Shaping an antibody against a Methylocella AlpA protein

The target was a phage transcriptional regulator, AlpA, from Methylocella, possibly just one domain of it. The site was a largely helical surface with small hydrophobic side chains flanked by charged ones, and the binder was an antibody Fv.

Target sequence: MSSPSAKTIAPLLDEVAVAALLGVSRACLRQWRVKGGGPEYVSVGRCVRYRESGVEAWLDARTRASTSQELRQ

Starting Fv: VH: EVQLQQSGPELVKPGASVKISCKASGYTSTLNFINWVKQSHGKNLEWIGLIITKPDITRYNQKFKGKATLTVDKSSRTAYMELLSLTSEDSAVYYCARYSAGSSGMNVWGAGTTVTVSS VL: DIQMTQTTSSLSASLGDRVTISCRASQDVEDYLHWYQQKPDGTVNLLIFYSSNLSSGVPSRFSGSGSGTDYSLTISNLEQEDIATYFCQQSGDLPPTFGGGTKLEIK

Here is the predicted structure of the unmutated complex.
């Protein structure tokens, strides 16, 4: 049996991974969390985490709506 | 289960270049963060950079800009690192490693590729 | 770059011992601190992520603690398979950087 469930809890991305993926600083992610406009996140105590699917959905929405818009706003 | 399969050892001459492969096998997500790490003399580990295989995004340690070039072949799910203008200081073991947010570190490592630069 | 210091480069202990390996960062890494085990054959495993979280499949005799600039890996009830070199790594700032490693031997 080599077909893992798609609904197995996927690891949450930390801020460093998301910053690298999006080509933005950790500071940019923090600004987005305060002002809005960034990927969905969850707060786990003091820690911020992102679902891979949430980051992908956010990217897909930006890809369909615009061209090569800067991700660091 | 994700596995990273690295190409075999390389014996190369100074001044040449070498290209090392890292193939992802098993079940993988759509996002794949492949890091490259240099280990000198079995001790010092240095992060070279990462490539995200979809979309193709690279991030480099400034120390390795101009020395290392990271690429990916999407069809074969293989990441590559090319090392240029080799010197004896490039002799090391080179690892690829997958970054995982759930583990917040590099949770899957290749077996390493030994590069020996001999005069 | 953030310097990661493991002051103990080599450590010898007996089976069943409890050992603690220290790691110090040159600045606050905000718990973005990970521990790796490198076996003698070169195999590398993630043990602890984000200071204190046990990676999947890692025995509970491994634990991590610390915050800010000071972090520790503790191995309780030392076993033969724990012969390895242990590295800390920060990911709080680019580039990620590693400590110099602590080689553990069983006497």
């Amino acid at each position: 049996m080599s077909s893992p469930s798609a609904k197995t809890i996927a690891p949450l991305l930390d801020e460093v991974a998301v910053a690298a993926l999006l080509g933005v600083s950790r500071a940019c992610l923090r600004q987005w969390r305060v002002k809005g406009g960034g990927p969905e996140y969850v707060s786990v105590g003091r820690c911020v985490r992102y679902r891979e699917s949430g980051v992908e959905a956010w990217l897909d929405a930006r890809t369909r709506a615009s061209t090569s818009q800067e991700l660091r706003q | 289960e994700v596995q990273l399969q690295q190409s075999g050892p390389e014996l190369v001459k100074p001044g040449a270049s070498v290209k090392i492969s890292c193939k992802a096998s098993g079940y993988t997500s759509t996002l794949n963060f492949i890091n490259w790490v240099k280990q000198s003399h079995g001790k010092n580990l240095e992060w070279i950079g990462l490539i995200i295989t979809k979309p193709d995004i690279t991030r480099y340690n400034q120390k390795f800009k101009g020395k290392a070039t990271l690429t990916v072949d999407k069809s074969s799910r293989t990441a590559y690192m090319e090392l240029l203008s080799l010197t004896s200081e490039d002799s090391a073991v080179y690892y690829c490693a997958r970054y995982s947010a759930g583990s917040s570190g590099m949770n899957v490592w290749g077996a390493g590729t030994t590069v020996t630069v001999s005069s | 770059d953030i310097q990661m210091t493991q002051t103990t480069s080599s450590l010898s202990a007996s089976l069943g011992d409890r050992v603690t390996i220290s790691c110090r960062a040159s600045q606050d890494v905000e718990d973005y601190l990970h521990w790796y085990q490198q076996k003698p054959d070169g195999t590398v495993n993630l043990l602890i992520f984000y200071s204190s979280n046990l990676s999947s499949g890692v025995p509970s005799r491994f634990s991590g603690s610390g915050s800010g600039t000071d972090y520790s890996l503790t191995i309780s009830n030392l076993e033969q398979e724990d012969i390895a070199t242990y590295f800390c790594q920060q990911s709080g700032d680019l580039p990620p950087t590693f400590g110099g490693g602590t080689k553990l031997e069983i006497k």

Numbering runs sequentially along each chain. The site centred on the target helix bearing V16, A17, A20 and L21, with L13 and D14 in the preceding loop, basic R26 and R30 on one flank, and acidic E52 and E56 on another. All structures and binding outcomes here were computed, and none was checked by experiment.

The first design made the swaps VH L31A/I57V. L31 lay against target E52 and E56, with a backbone hydrogen bond to E52, while I57 grazed target L21. The predicted effect was negative, and the start remained the running best. No reliable pose emerged, perhaps because both swaps removed packing surface.

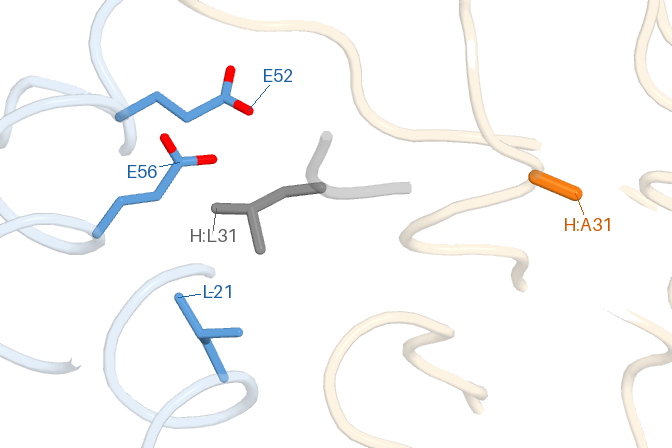
VH L31A overlaid on the earlier pose near target L21, E52 and E56, with the old side chain gray, the new one orange and the target blue. In every panel, a dashed line is a polar contact in that particular model; a bond that most other predictions lack is treated as absent in the text.

Next came VH Y99R with VL S91R, where the tyrosine rested on target A17 and the serine brushed target V16. The modelled interaction got weaker, with no dependable placement of the Fv. Two long, charged side chains were probably a poor match for this nonpolar patch.

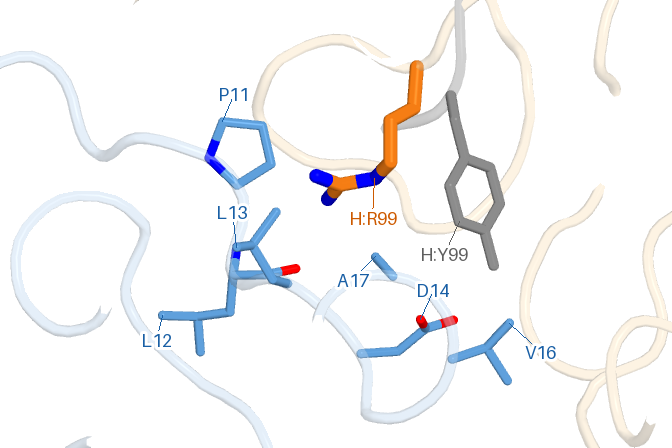
VH Y99R overlaid on the earlier pose beside target residues including V16 and A17.

VH I52S was paired with VL G92D. I52 packed against target L21, and the G92 backbone hydrogen-bonded to target R26. The pair was predicted to impair binding and left the pose uncertain. Serine offers a leucine little cover, and aspartate, despite the nearby arginine, may not have fitted where glycine did.

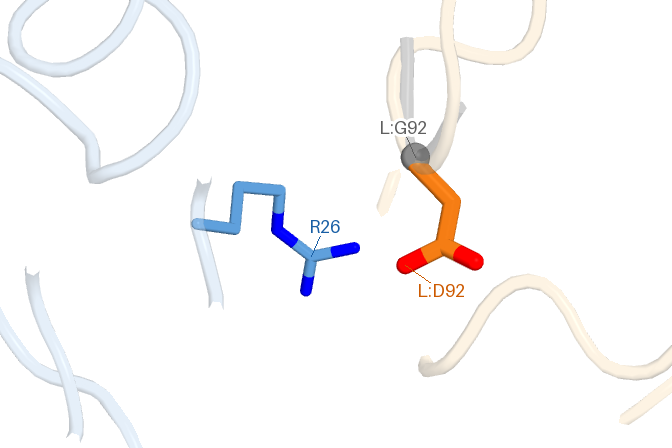
VL G92D overlaid on the earlier pose near target R26.

In VH R59L/G102M, the original arginine bonded to the backbone of target A20 and touched G23, while the glycine shared a backbone hydrogen bond with target L12. Predicted binding weakened, and no convincing complex formed. Leucine cannot supply arginine's hydrogen bond, and methionine may have crowded the CDR-H3 loop.

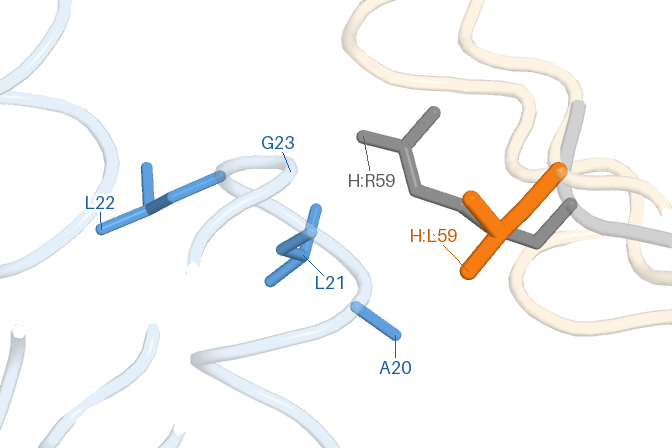
VH R59L near target A20, L21, L22 and G23.

The following design combined VH L31E with VL E30Q/Y50F/S91R. L31 met target E52 and E56, E30 formed salt bridges with target R26 and R30, Y50 had no steady partner, and S91 skimmed target V16. The predicted effect was negative, with the pose unresolved. Adding an acid beside the target's glutamates and removing one beside its arginines were both plausible costs.

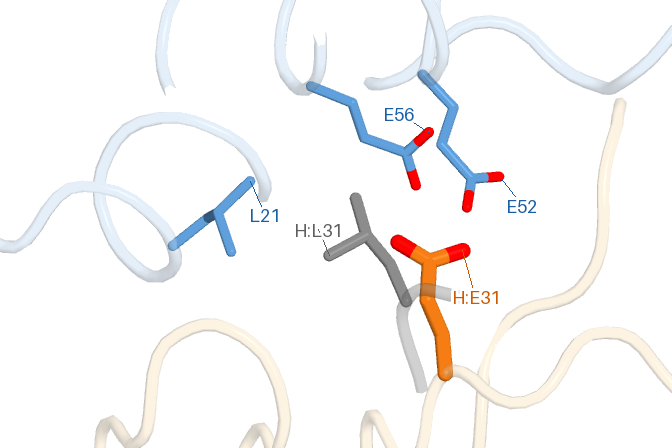
VH L31E overlaid on the earlier pose near target L21, E52 and E56.

VH G102M returned alongside VL Y32D, replacing the glycine bonded to target L12 and a ring lying on target D14 and V16. The modelled interaction weakened, and the Fv found no clear position. Aspartate would lose the ring's packing and could repel target D14, though methionine may have shared the blame.

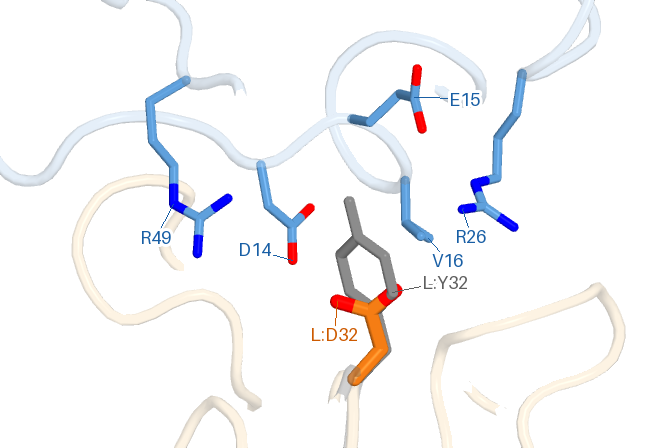
VL Y32D overlaid on the earlier pose near target D14, E15, V16, R26 and R49.

Then came VH A101I with VL S91T, at an alanine touching target L13 and the serine at the edge of target V16. This was predicted to improve binding and became the running best. I101 still packed on L13 and added a backbone hydrogen bond to target D14, while T91 only brushed V16. Around D14, VL Y50 gained a hydrogen bond, VH S104 switched to bonding through backbone, and VL Y32 lost its packing. The larger isoleucine may have seated the loop better, although the swaps were not tested separately.

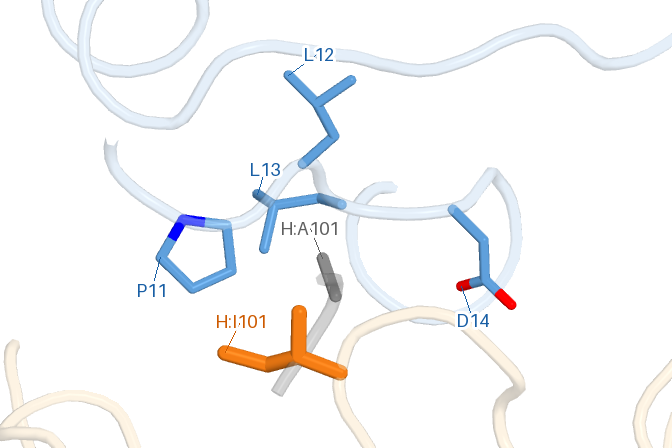
VH A101I beside target P11, L12, L13 and D14.

On that background, VH L31Q/F33T/P55Y/S103P changed a leucine on target L13 and E52, a phenylalanine on target A17, a proline on target L21 and a serine grazing target D14. The predicted effect was strongly negative, and no trustworthy pose remained. Trading L31 and F33 for polar residues may have stripped away hydrophobic cover.

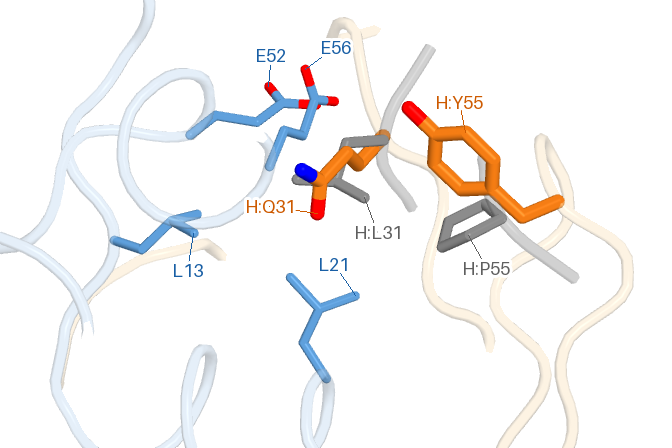
VH P55Y and L31Q overlaid on the earlier pose near target L13, L21, E52 and E56.

Another design joined VH F33Y/I57V/I101A to VL Y32F. F33 touched target A17, I57 target L21, and I101 target L13 and D14. Y32 bonded to target E15 and lay on V16 and R26. The modelled interaction became much weaker, without a settled pose. Giving up the recently gained isoleucine was one possible cause among four swaps.

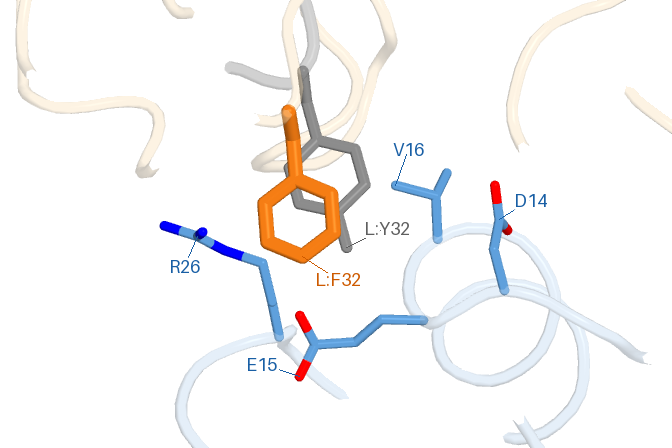
VL Y32F near target D14, E15, V16 and R26.

VH P55Y/M106L replaced the proline on target L21 and a methionine with no lasting target contact. The modelled interaction got stronger, making this the running best. Y55 packed against target L21, E56 and L59 and hydrogen-bonded to E56, though VH I101 lost its backbone bond to target D14. L106 stayed off the target, so the likelier contributor was tyrosine, whose ring and hydroxyl suit a place where leucines meet an acid.

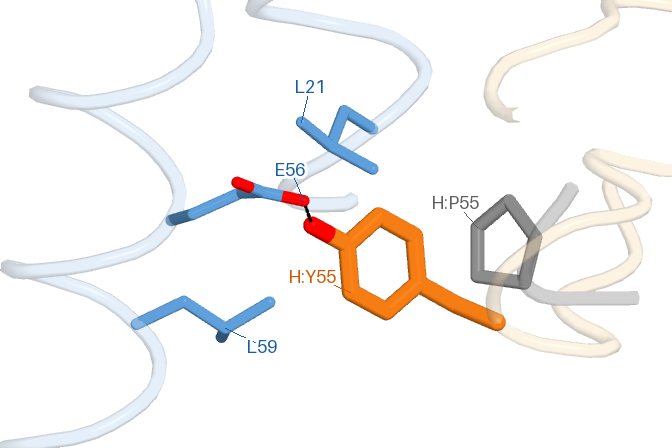
VH P55Y with target L21, E56 and L59.

Next, VH Y99M and VL Y32F replaced tyrosines resting on target A17 and on target V16 and R26, respectively. The predicted effect was positive, and both were carried forward. The new residues kept those partners. VH I101 regained its bond to target D14, the VH G102 backbone bonded to target R49, and VL Y50 packed on D14, while VH R59 left target G23. Less polar side chains may have let the neighbouring loops settle more closely.

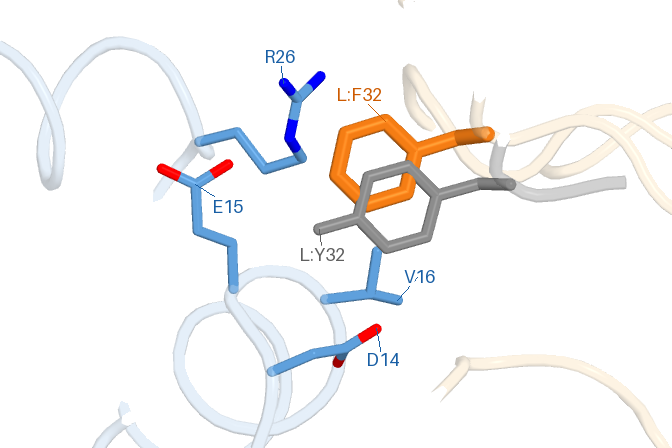
VL Y32F beside target D14, E15, V16 and R26.

VH G102S/S103T altered the glycine whose backbone held target R49 and the serine skimming target D14. Predicted binding was essentially unchanged, so the running best stayed. Both contacts persisted, suggesting that these positions had room for small additions.

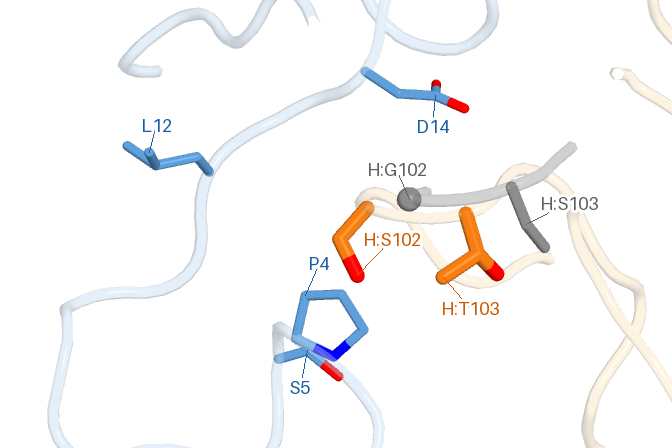
VH G102S and S103T near target P4, S5, L12 and D14.

In VH F33N/L50N/I101S/S103T, the original F33 covered target A17 and A20, and L50 grazed A20. I101 packed on target P11 and L13 and bonded to D14, which S103 brushed. The set was predicted to impair binding severely and gave no credible pose. Since S103T had just been tolerated, turning three hydrophobic residues polar was the likely cause.

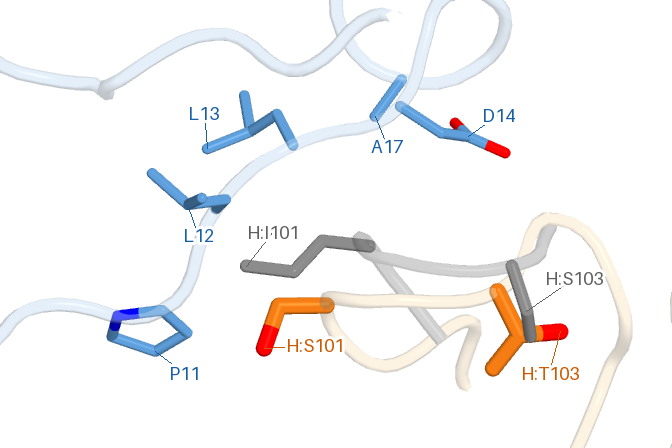
VH I101S and S103T overlaid on the earlier pose near target P11, L12, L13, D14 and A17.

VH L31G came with VL Y50D. The leucine touched target E52, and the tyrosine both packed on and hydrogen-bonded to target D14. The modelled interaction got weaker. Neither replacement kept a steady contact, and VH F33 slipped off target A20. Glycine has no side chain to pack, and aspartate was probably unwelcome facing another aspartate.

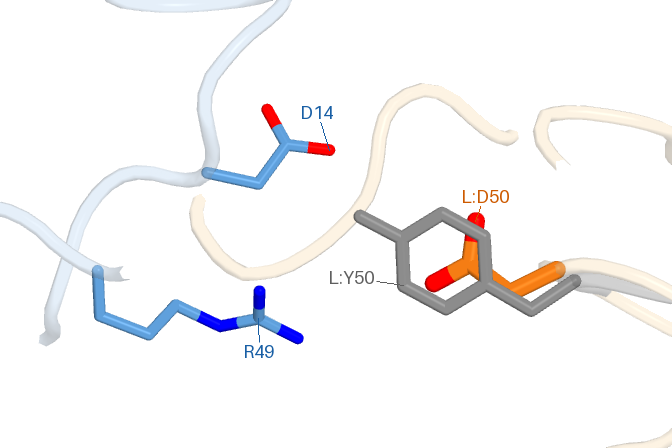
VL Y50D near target D14 and R49.

VH Y55K/G102R/S104T was combined with VL F32I. Y55 lay on target L21 and E56 and bonded to E52 and E56, while G102 held target R49. S104 had a backbone bond to target D14 and touched V16, and F32 covered target V16 and R26. The predicted effect was sharply negative. K55 kept only packing on E56, R102 rested on target P11 without the R49 bond, and T104 packed on D14 and V16 without a hydrogen bond. I32 kept its partners and VH R59 regained target G23. The lost hydrogen bonds probably mattered, and an opposite charge at VH 55 did not yield a salt bridge.

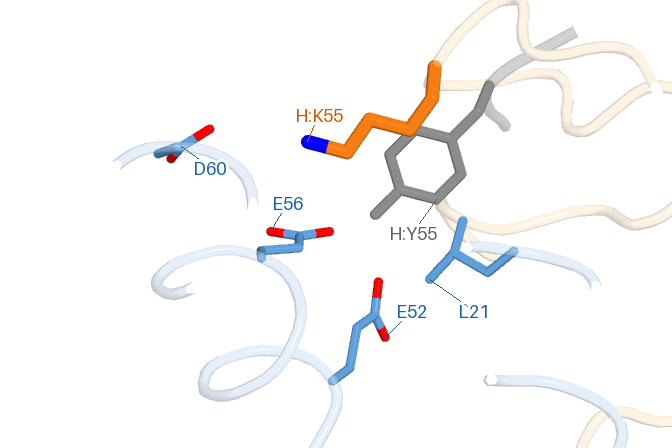
VH Y55K near target L21, E52, E56 and D60.

VH F33L with VL F32D/T91F/G92W changed the rings on target A17 and A20 and on target V16 and R26, along with the threonine on V16 and the glycine bonded to R26. Predicted binding became far weaker, and the pose could not be pinned down. Removing two well-placed rings while forcing bulky ones into CDR-L3 likely spoiled the fit.

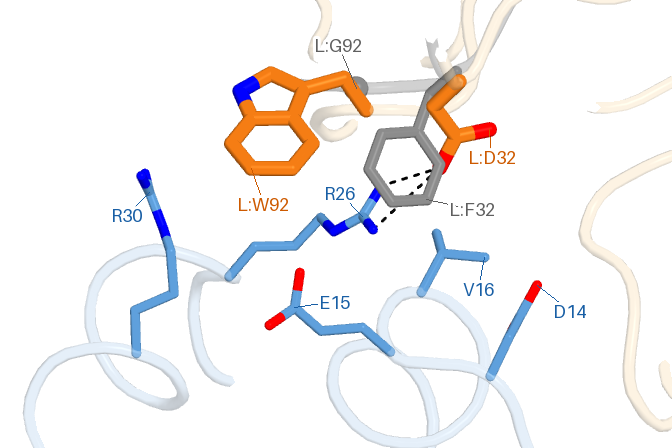
VL F32D and G92W near target D14, E15, V16, R26 and R30.

VH F33Y/I57V/G102S/S103T revisited the ring on target A17 and A20, the isoleucine grazing target A20 and L21, and the loop positions at target R49 and D14. It was predicted to improve binding and became the running best. Y33 packed on A17 and hydrogen-bonded to its backbone, though it no longer packed on A20. The other positions kept their contacts. As G102S/S103T had been neutral, the gain pointed to F33Y/I57V, most plausibly the new hydroxyl. Their earlier loss may therefore have reflected the accompanying I101A or the different background.

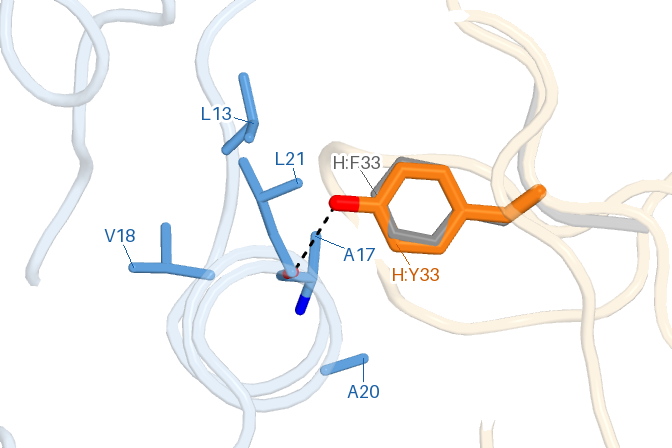
VH F33Y beside target L13, A17, V18, A20 and L21.

This was the best design overall, with a confidently modelled interface and far stronger predicted binding than the start. It carried VH F33Y/P55Y/I57V/Y99M/A101I/G102S/S103T/M106L and VL Y32F/S91T.

Final Fv: VH: EVQLQQSGPELVKPGASVKISCKASGYTSTLNYINWVKQSHGKNLEWIGLIITKYDVTRYNQKFKGKATLTVDKSSRTAYMELLSLTSEDSAVYYCARMSISTSGLNVWGAGTTVTVSS VL: DIQMTQTTSSLSASLGDRVTISCRASQDVEDFLHWYQQKPDGTVNLLIFYSSNLSSGVPSRFSGSGSGTDYSLTISNLEQEDIATYFCQQTGDLPPTFGGGTKLEIK

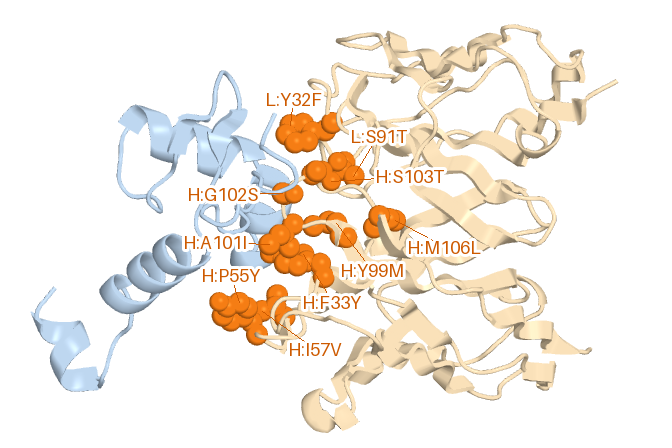
The final complex, with the target pale blue, the binder pale orange and side chains that differ from the start as orange spheres.

For this target, the predictions favored a hydrophobic centre: VH I101 on target L13, VH M99 on target A17, VH I52 on target L21, and VL F32 and T91 on target V16. They favored tyrosines where a ring could also reach a hydrogen-bond partner, with VH Y33 at the target's A17 backbone, VH Y55 at its E52 and E56, and VL Y50 at its D14. At the edges, the best model paired VL E30 with target R26 and R30, VH K54 with target E52 and E56, and VH R59 with the target's A20 and L21 backbone. Small residues at VH 102, VH 104 and VL 92 made backbone bonds to target R49, D14 and R26, respectively.

The predictions disfavored acids near target D14, arginines over target V16 and A17, bulky residues at VH 102 or VL 91 and 92, and smaller or more polar replacements for VH L31 and I101. Because every design combined swaps, these patterns are better supported than the verdict on any single residue.